# Mutating a helical minibinder against a DUF1249 protein

A phenylalanine sat on a helix of the target, a DUF1249 domain-containing protein from a Gammaproteobacteria bacterium, with leucine and methionine neighbors forming a hydrophobic patch around its ring. The starting design was a 66-residue helical minibinder modelled against this surface. None of the binders was made or assayed, and all structures and binding outcomes were computed.

Target sequence: MQSNYQFKLLNFNHLMQLYETNYCMIIRLLREKSMNKKPTSIKFSNHTLHYEPVSESKYTSIFKLYYKYWNDSSCNGEYHIKPHLIFTLYKDAKILDVQSLSQHQKFEDSINNKIKINLSIFKWLKSIISKPYIFQ

Starting binder: MSPEALEALLSMAADWLQEKFGLSDDEAEEVLDTVRREVDPDDSMISAIVALPRALPRVLARRRRR

Backbone model:
Amino acid sequence: MQSNYQFKLLNFNHLMQLYETNYCMIIRLLREKSMNKKPTSIKFSNHTLHYEPVSESKYTSIFKLYYKYWNDSSCNGEYHIKPHLIFTLYKDAKILDVQSLSQHQKFEDSINNKIKINLSIFKWLKSIISKPYIFQ
Amino acid sequence: MSPEALEALLSMAADWLQEKFGLSDDEAEEVLDTVRREVDPDDSMISAIVALPRALPRVLARRRRR
Repeated sequence: MQSNYQFKLLNFNHLMQLYETNYCMIIRLLREKSMNKKPTSIKFSNHTLHYEPVSESKYTSIFKLYYKYWNDSSCNGEYHIKPHLIFTLYKDAKILDVQSLSQHQKFEDSINNKIKINLSIFKWLKSIISKPYIFQ
Repeated sequence: MSPEALEALLSMAADWLQEKFGLSDDEAEEVLDTVRREVDPDDSMISAIVALPRALPRVLARRRRR
């Protein structure tokens, strides 16, 4: 019936709204640092978020955001980073997309999967930008 | 079935382009033509979504010159 096309069209609009909102929040979080090609730390009162540029071009920025923590309970002596995400910022379209680097098995619609992860990022960014922080 | 779904997606993309960036009908069509050329027939919806923001800067740059 026609419901499959309407469902996919609603998903397109939903995804674009998430992309646009996440762009606005990432710009608020990073300010002019999104144009800086150097790793930067964003210090909150009880934790530090790391910004790591991956690729920079005239129209596109690709970067990571993650926390580092030291796992000394297992004595392996290695940093663990989470989450394992890549962010793609499209400068002219003013949208932000995210994909998981650790995701490898998908059995559902690709658009629906993008909505799920970008919705999770929306919730995360909303939570962290509401708190005071400084760049280090 | 894929061709009909792709064109429905591109129609929504045209609306998005015109609402968000104020593109004329011709400018939106130029973006969509670029997207159509870059679409992978085997994964047309995702490749179109990815191609859409990449096709926009060239059209906007042309707009600024004239």

In the starting model, binder L9 and M12 on helix 1 and I49 and L52 on helix 3 surrounded that phenylalanine, target F12. Binder W16 hydrogen-bonded to target E20, and binder K20 formed a salt bridge with the same glutamate. Helix 3 ran from target I111 past Y90 to the loops carrying target Y59 and D92.

Each variant carried two mutations and was compared with the baseline, the best design up to that point. Residues below belong to the binder unless identified as the target's.

## M12F and A13T

For binding to the target, M12F with A13T was predicted to be very harmful. On helix 1, M12 had rested against target L9 and F12, while A13 had only grazed the ring. The variant could not be placed reliably, leaving no new contacts to inspect. A rigid phenyl group may have fitted poorly, or the β-branched threonine may have strained the helix.

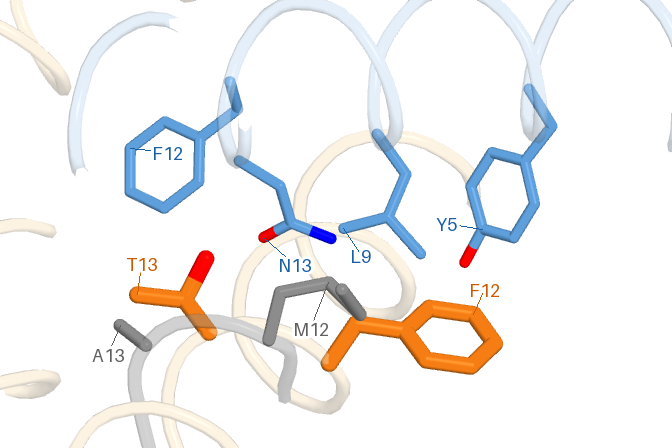
M12F and A13T beside target Y5, L9, F12 and N13, with old side chains in gray, new ones in orange and target residues in blue. In every panel, a dashed line is a polar contact in that particular model; the text follows the consensus of the predictions, so the two can differ.

## M12F and F21Y

Binding was modelled for M12F with F21Y, which hurt it badly. F21 had lain against target A93, and tyrosine added a polar hydroxyl to that nonpolar contact. Again no dependable complex emerged. The shared M12F became a suspect, although it was never tried alone.

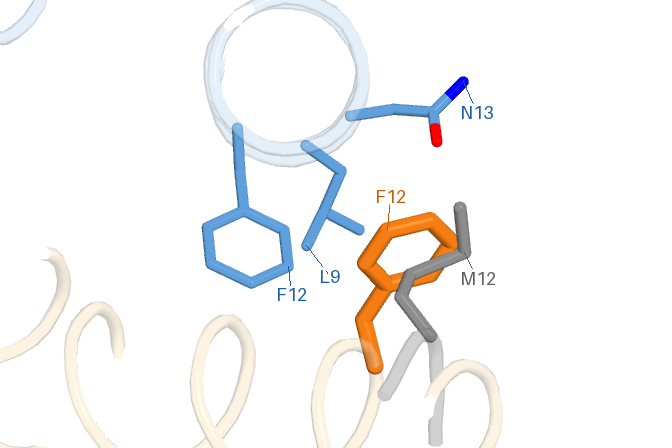
M12F near target L9, F12 and N13.

## A5Q and L56M

Predicted binding after A5Q and L56M was about the same. A5 had touched target Y5, whereas Q5 only brushed target K8. On helix 3, M56 kept leucine's contact with target A93, suggesting that a flexible hydrophobic chain of similar size could stand in. Contacts elsewhere were both gained and lost, and the starting design remained the baseline.

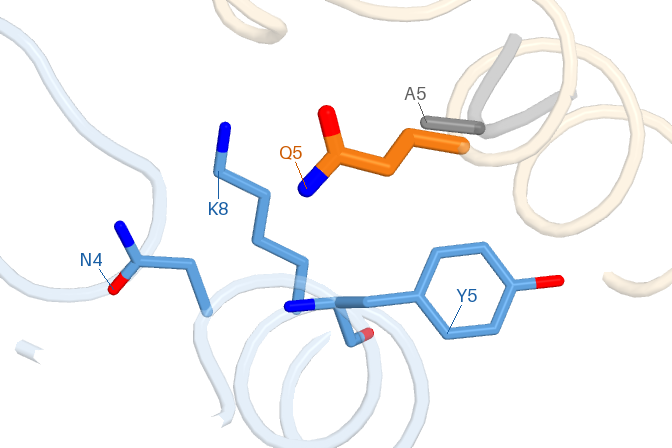
A5Q with target N4, Y5 and K8.

## M1I and F21M

For predicted binding, M1I with F21M was severely detrimental. The terminal M1 had made no lasting contact, so removing the F21 ring from target A93 seemed the likelier cause. Methionine is hydrophobic but lacks a broad, flat face. No trustworthy bound structure was available to check that reading.

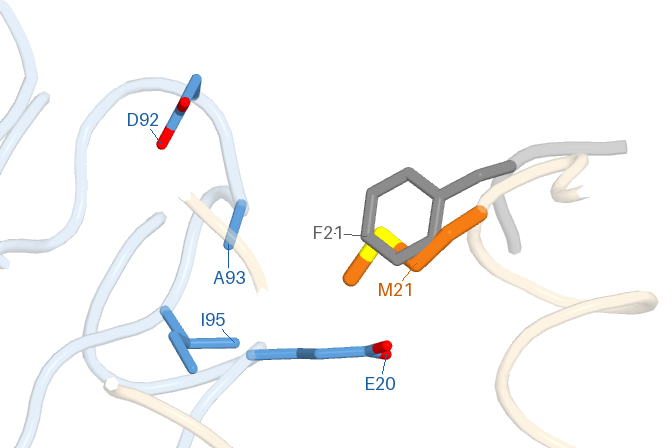
F21M beside target E20, D92, A93 and I95.

## K20N and P57G

Binding was computed for K20N with P57G, which weakened it greatly and left the binder's placement uncertain. Asparagine was neutral and could not reproduce the K20 salt bridge to target E20. Glycine removed the proline ring that had met target Y59 and D92, and may also have loosened helix 3.

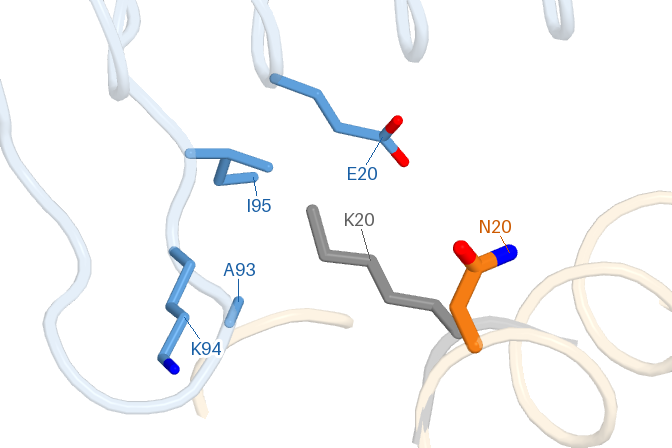
K20N near target E20, A93, K94 and I95, with the variant superimposed on the earlier design's pose.

## A5F and I49N

Binding after A5F and I49N was expected to be much weaker. I49 had nestled among target F12, L15 and I111, where a polar amide would probably be costly to bury. A5F also put a large ring where a methyl group had met target Y5. With no convincing complex, neither explanation could be confirmed.

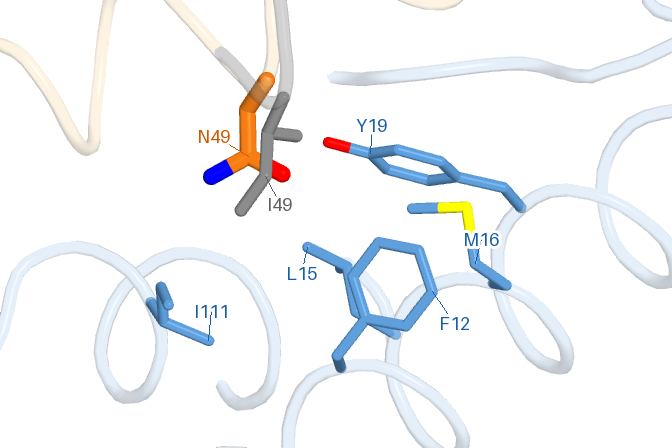
I49N among target F12, L15, M16, Y19 and I111, with the variant overlaid on the earlier design's pose.

## M1R and L56F

For modelled binding, M1R with L56F was highly damaging, and the binding mode became uncertain. M1 had held no stable contact, while L56 had leaned on target A93. Since methionine had been tolerated at position 56, the wider, stiffer phenylalanine may have crowded this target loop.

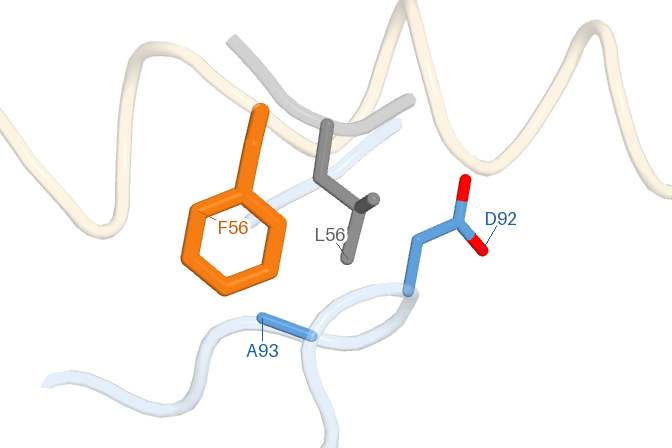
L56F opposite target D92 and A93.

## R54N and L60I

Binding was evaluated for R54N with L60I, which hurt it in the prediction. R54 had skimmed target Y90, and N54 made similarly faint contact with target T60 and Y90. I60 only grazed target D92, where leucine had packed, and I46 lost target I111. Branching closer to the backbone may have reduced the useful reach of position 60.

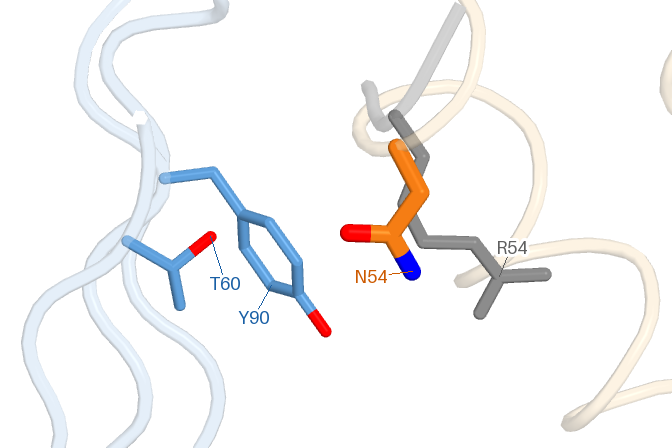
R54N beside target T60 and Y90.

## M12W and A61Y

Predicted binding after M12W and A61Y was much stronger. W12 kept methionine's contacts with target L9 and F12 and extended them to target Y5 and K8. Late in helix 3, where A61 had lacked a steady partner, Y61 lay against target Y59 and D92 and hydrogen-bonded to the aspartate.

Some packing was lost, including L52 against target F12, but the larger aromatic surfaces apparently outweighed it. Neither mutation could be credited alone, and the M12F variants cautioned against assuming that any ring would suit position 12. Both mutations entered the baseline.

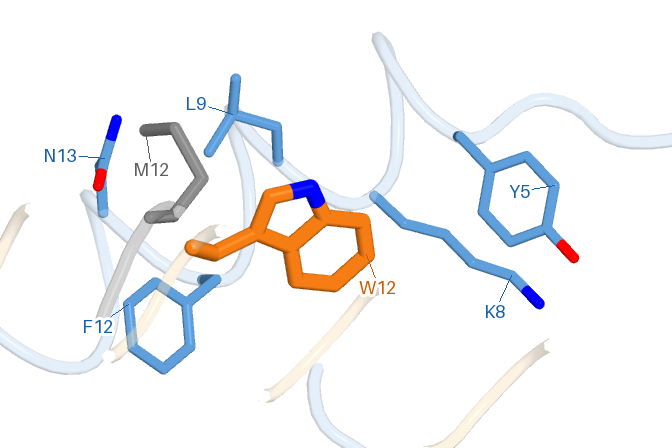
M12W among target Y5, K8, L9, F12 and N13.

## M45R and L56I

For binding to the target, M45R with L56I was computed to be very harmful. M45 had contacted target I111, and L56 target A93; the variant had no well-defined placement. Arginine brought charge to a hydrophobic contact, and isoleucine changed the shape at a position where leucine and methionine had both served. Either could have been responsible.

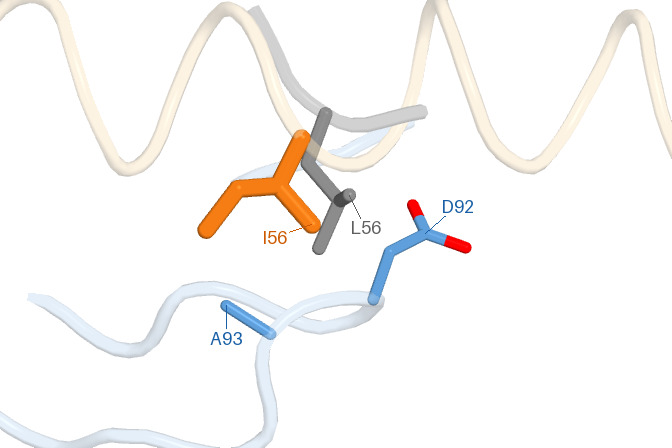
L56I near target D92 and A93, with the variant aligned to the earlier design's pose.

## M1P and P57A

Binding was modelled for M1P with P57A, which helped it. Position 1 still made no lasting contact. A57 only brushed target Y59 and Y90, whereas proline had packed against target Y59 and D92. The binder shifted, bringing A13 and L52 onto target F12 and I49 onto target K114, while losing the Y61 hydrogen bond and the M45 contact.

Alanine restored a backbone amide hydrogen, so a more regular helix 3 was a plausible explanation, although M1P could have contributed. Both mutations were carried forward.

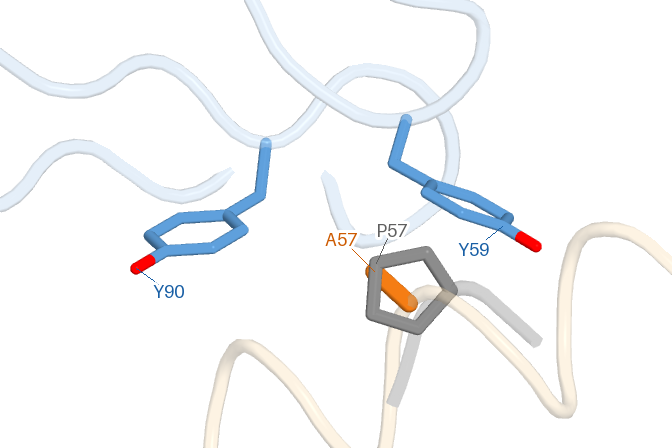
P57A beside target Y59 and Y90, with the old binder superimposed on the new pose.

## L9I and I46Q

Computed binding after L9I and I46Q was far weaker. I9 retained target F12 and added target K8 and L9, but A13 and W16 both came off target F12. Q46 hydrogen-bonded to target S110 while giving up isoleucine's packing against target K114. The new polar contact apparently did not compensate for the disturbed hydrophobic fit.

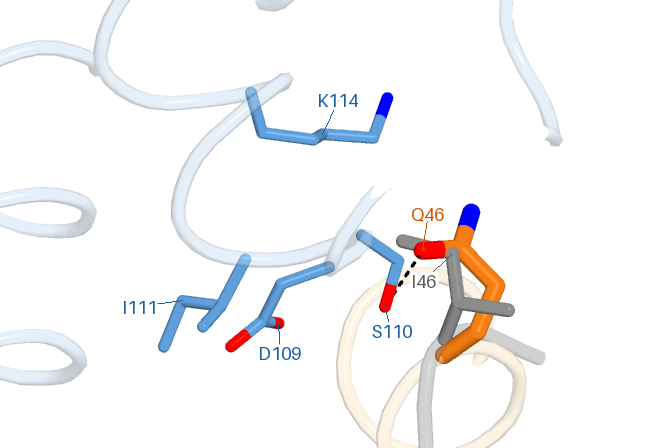
I46Q with target D109, S110, I111 and K114.

## A5K and L52V

For predicted binding, A5K with L52V was strongly unfavorable. Position 5 had no steady partner before or after. L52 had reached target F12, but V52 did not, and A13 and I49 lost that ring too. Valine, shorter and less suited to helices, probably left this patch poorly covered.

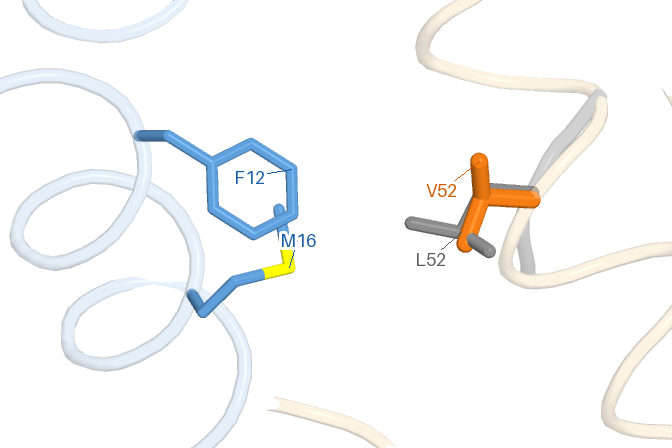
L52V near target F12 and M16.

## A8D and P53F

Binding was computed for A8D with P53F, which improved it. F53 kept proline's contacts with target Y90 and I95 and added target M16 and Y19. D8 lay against target Y5, as alanine had. Elsewhere, W12 gained a hydrogen bond to target Y5 and M45 regained target I111, although A13 and I49 left target F12.

The phenyl ring plausibly filled hydrophobic space that proline could not reach, and removing proline may have steadied helix 3. Its share could not be separated from that of A8D. This variant became the baseline.

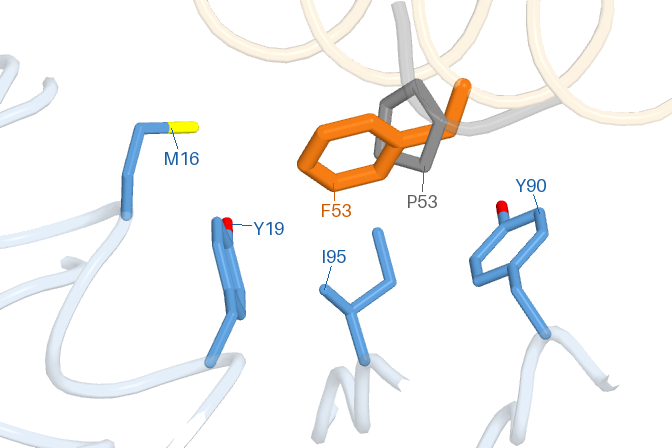
P53F among target M16, Y19, Y90 and I95.

## I46S and L60F

Binding after I46S and L60F was predicted to be weaker. I46 had packed against target D109, S110, I111 and K114, and serine replaced all of this with a hydrogen bond to the lysine. F60 kept target D92 but lost target A93, as did neighboring L56. As with glutamine, a polar group at position 46 seemed a poor exchange for nonpolar bulk.

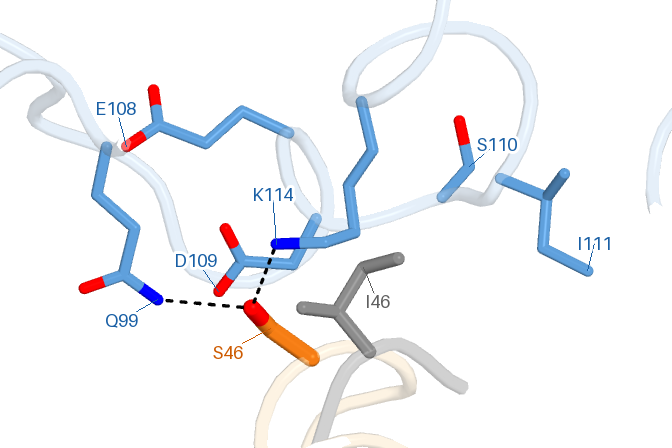
I46S beside target E108, D109, S110, I111 and K114.

## S44I and L60A

For modelled binding, S44I with L60A was very detrimental. Loop residue S44 had touched target D109, and L60 had covered target D92 and A93; neither replacement held a contact. Alanine was probably too short. D43 also came close to target D109, a potentially repulsive pairing, and W12 and W16 lost their hydrogen bonds to the target.

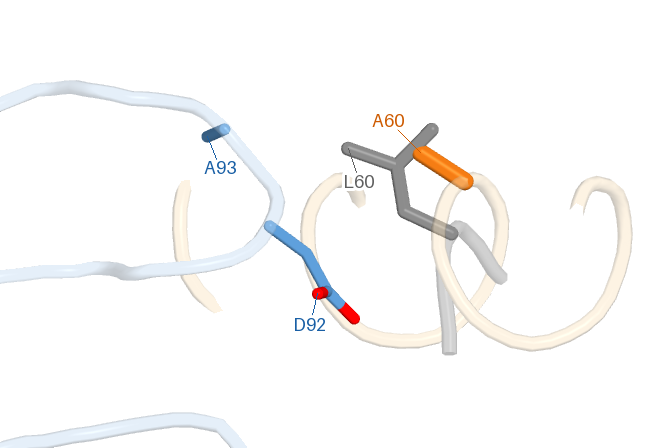
L60A opposite target D92 and A93.

## L9Q and I46V

Binding was evaluated for L9Q with I46V, which sharply reduced it in the model. Q9 lost leucine's contact with target F12, and D8 and W12 disengaged from target Y5. V46 retained target D109, S110 and K114 but no longer reached target I111. Both mutations removed hydrophobic contact, which likely explained the decline.

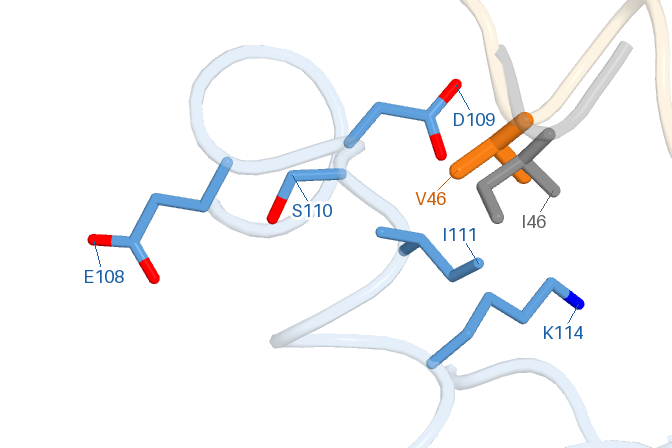
I46V with target E108, D109, S110, I111 and K114.

## K20N and Y61S

Expected binding after K20N and Y61S was much weaker. N20 lost the salt bridge to target E20, and S61 lost tyrosine's packing against target K58 and Y59. The binder moved, breaking the hydrogen bonds from W12 to target Y5 and from W16 to target E20. The pair appeared to have removed an anchor from each contacting helix.

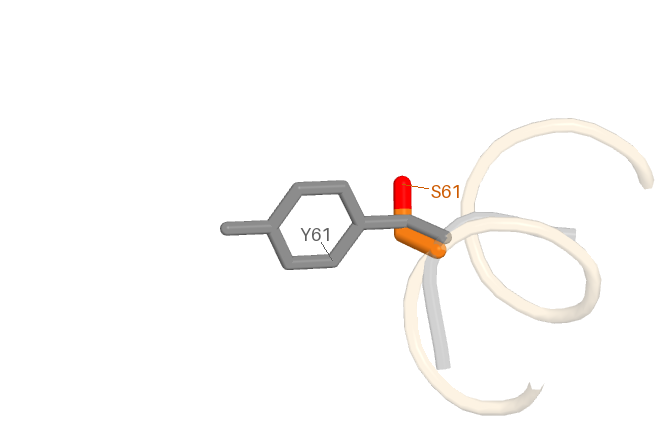
Y61S with the old binder overlaid on the new pose and no target residue near enough to be drawn.

## L9M and K20G

For binding to the target, L9M with K20G was predicted to be very harmful. M9 still met target F12, but G20 lost target E20. The binder again shifted and shed both tryptophan hydrogen bonds. The resemblance to the preceding variant pointed to the missing lysine, perhaps compounded by glycine's flexibility. The baseline was kept.

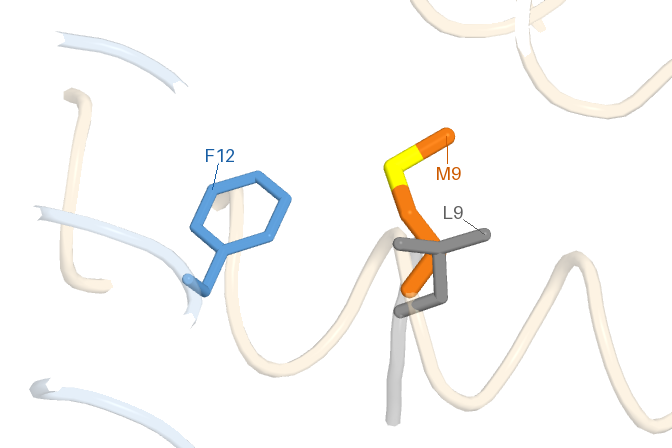
L9M beside target F12.

## The resulting design

The best design came from the A8D and P53F variant and also carried M1P, M12W, P57A and A61Y. Its predicted binding was far better than that of the starting design, and its interface was modelled with confidence.

Final binder: PSPEALEDLLSWAADWLQEKFGLSDDEAEEVLDTVRREVDPDDSMISAIVALFRALARVLYRRRRR

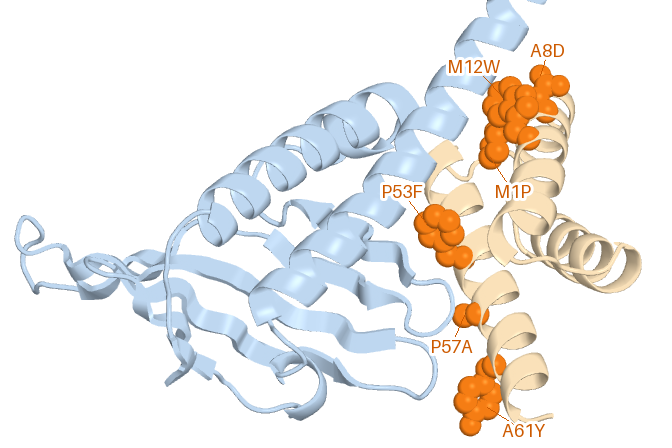
The whole final complex, with the target in pale blue, the binder in pale orange and side chains that differ from the start as orange spheres.

## What the predictions favored

Because mutations came in pairs, preferences at single positions remained inferences. On helix 1, the predictions favored leucine at 9 against target F12 and tryptophan at 12 across target Y5, K8, L9 and F12. They also favored a hydrogen-bond donor and a positive charge facing target E20, supplied by W16 and K20, with F21 against target A93. Every variant lacking K20 fared much worse.

On helix 3, they favored substantial hydrophobic side chains: M45, I46 and I49 around target I111, leucine at 52, phenylalanine at 53 among target M16, Y19, Y90 and I95, and leucines at 56 and 60 along the target D92–A93 loop. Methionine was tolerated at 56. Alanine at 57 and tyrosine at 61 suited target Y59, and R64 formed a salt bridge with target D92.

The predictions argued against polar or shorter replacements at the hydrophobic contacts, even when these gained a hydrogen bond. They also disfavored variants with phenylalanine at 12, or with isoleucine or phenylalanine at 56 or 60. Overall, they favored a proline-free helix 3, closely fitted nonpolar packing and an intact salt bridge to target E20.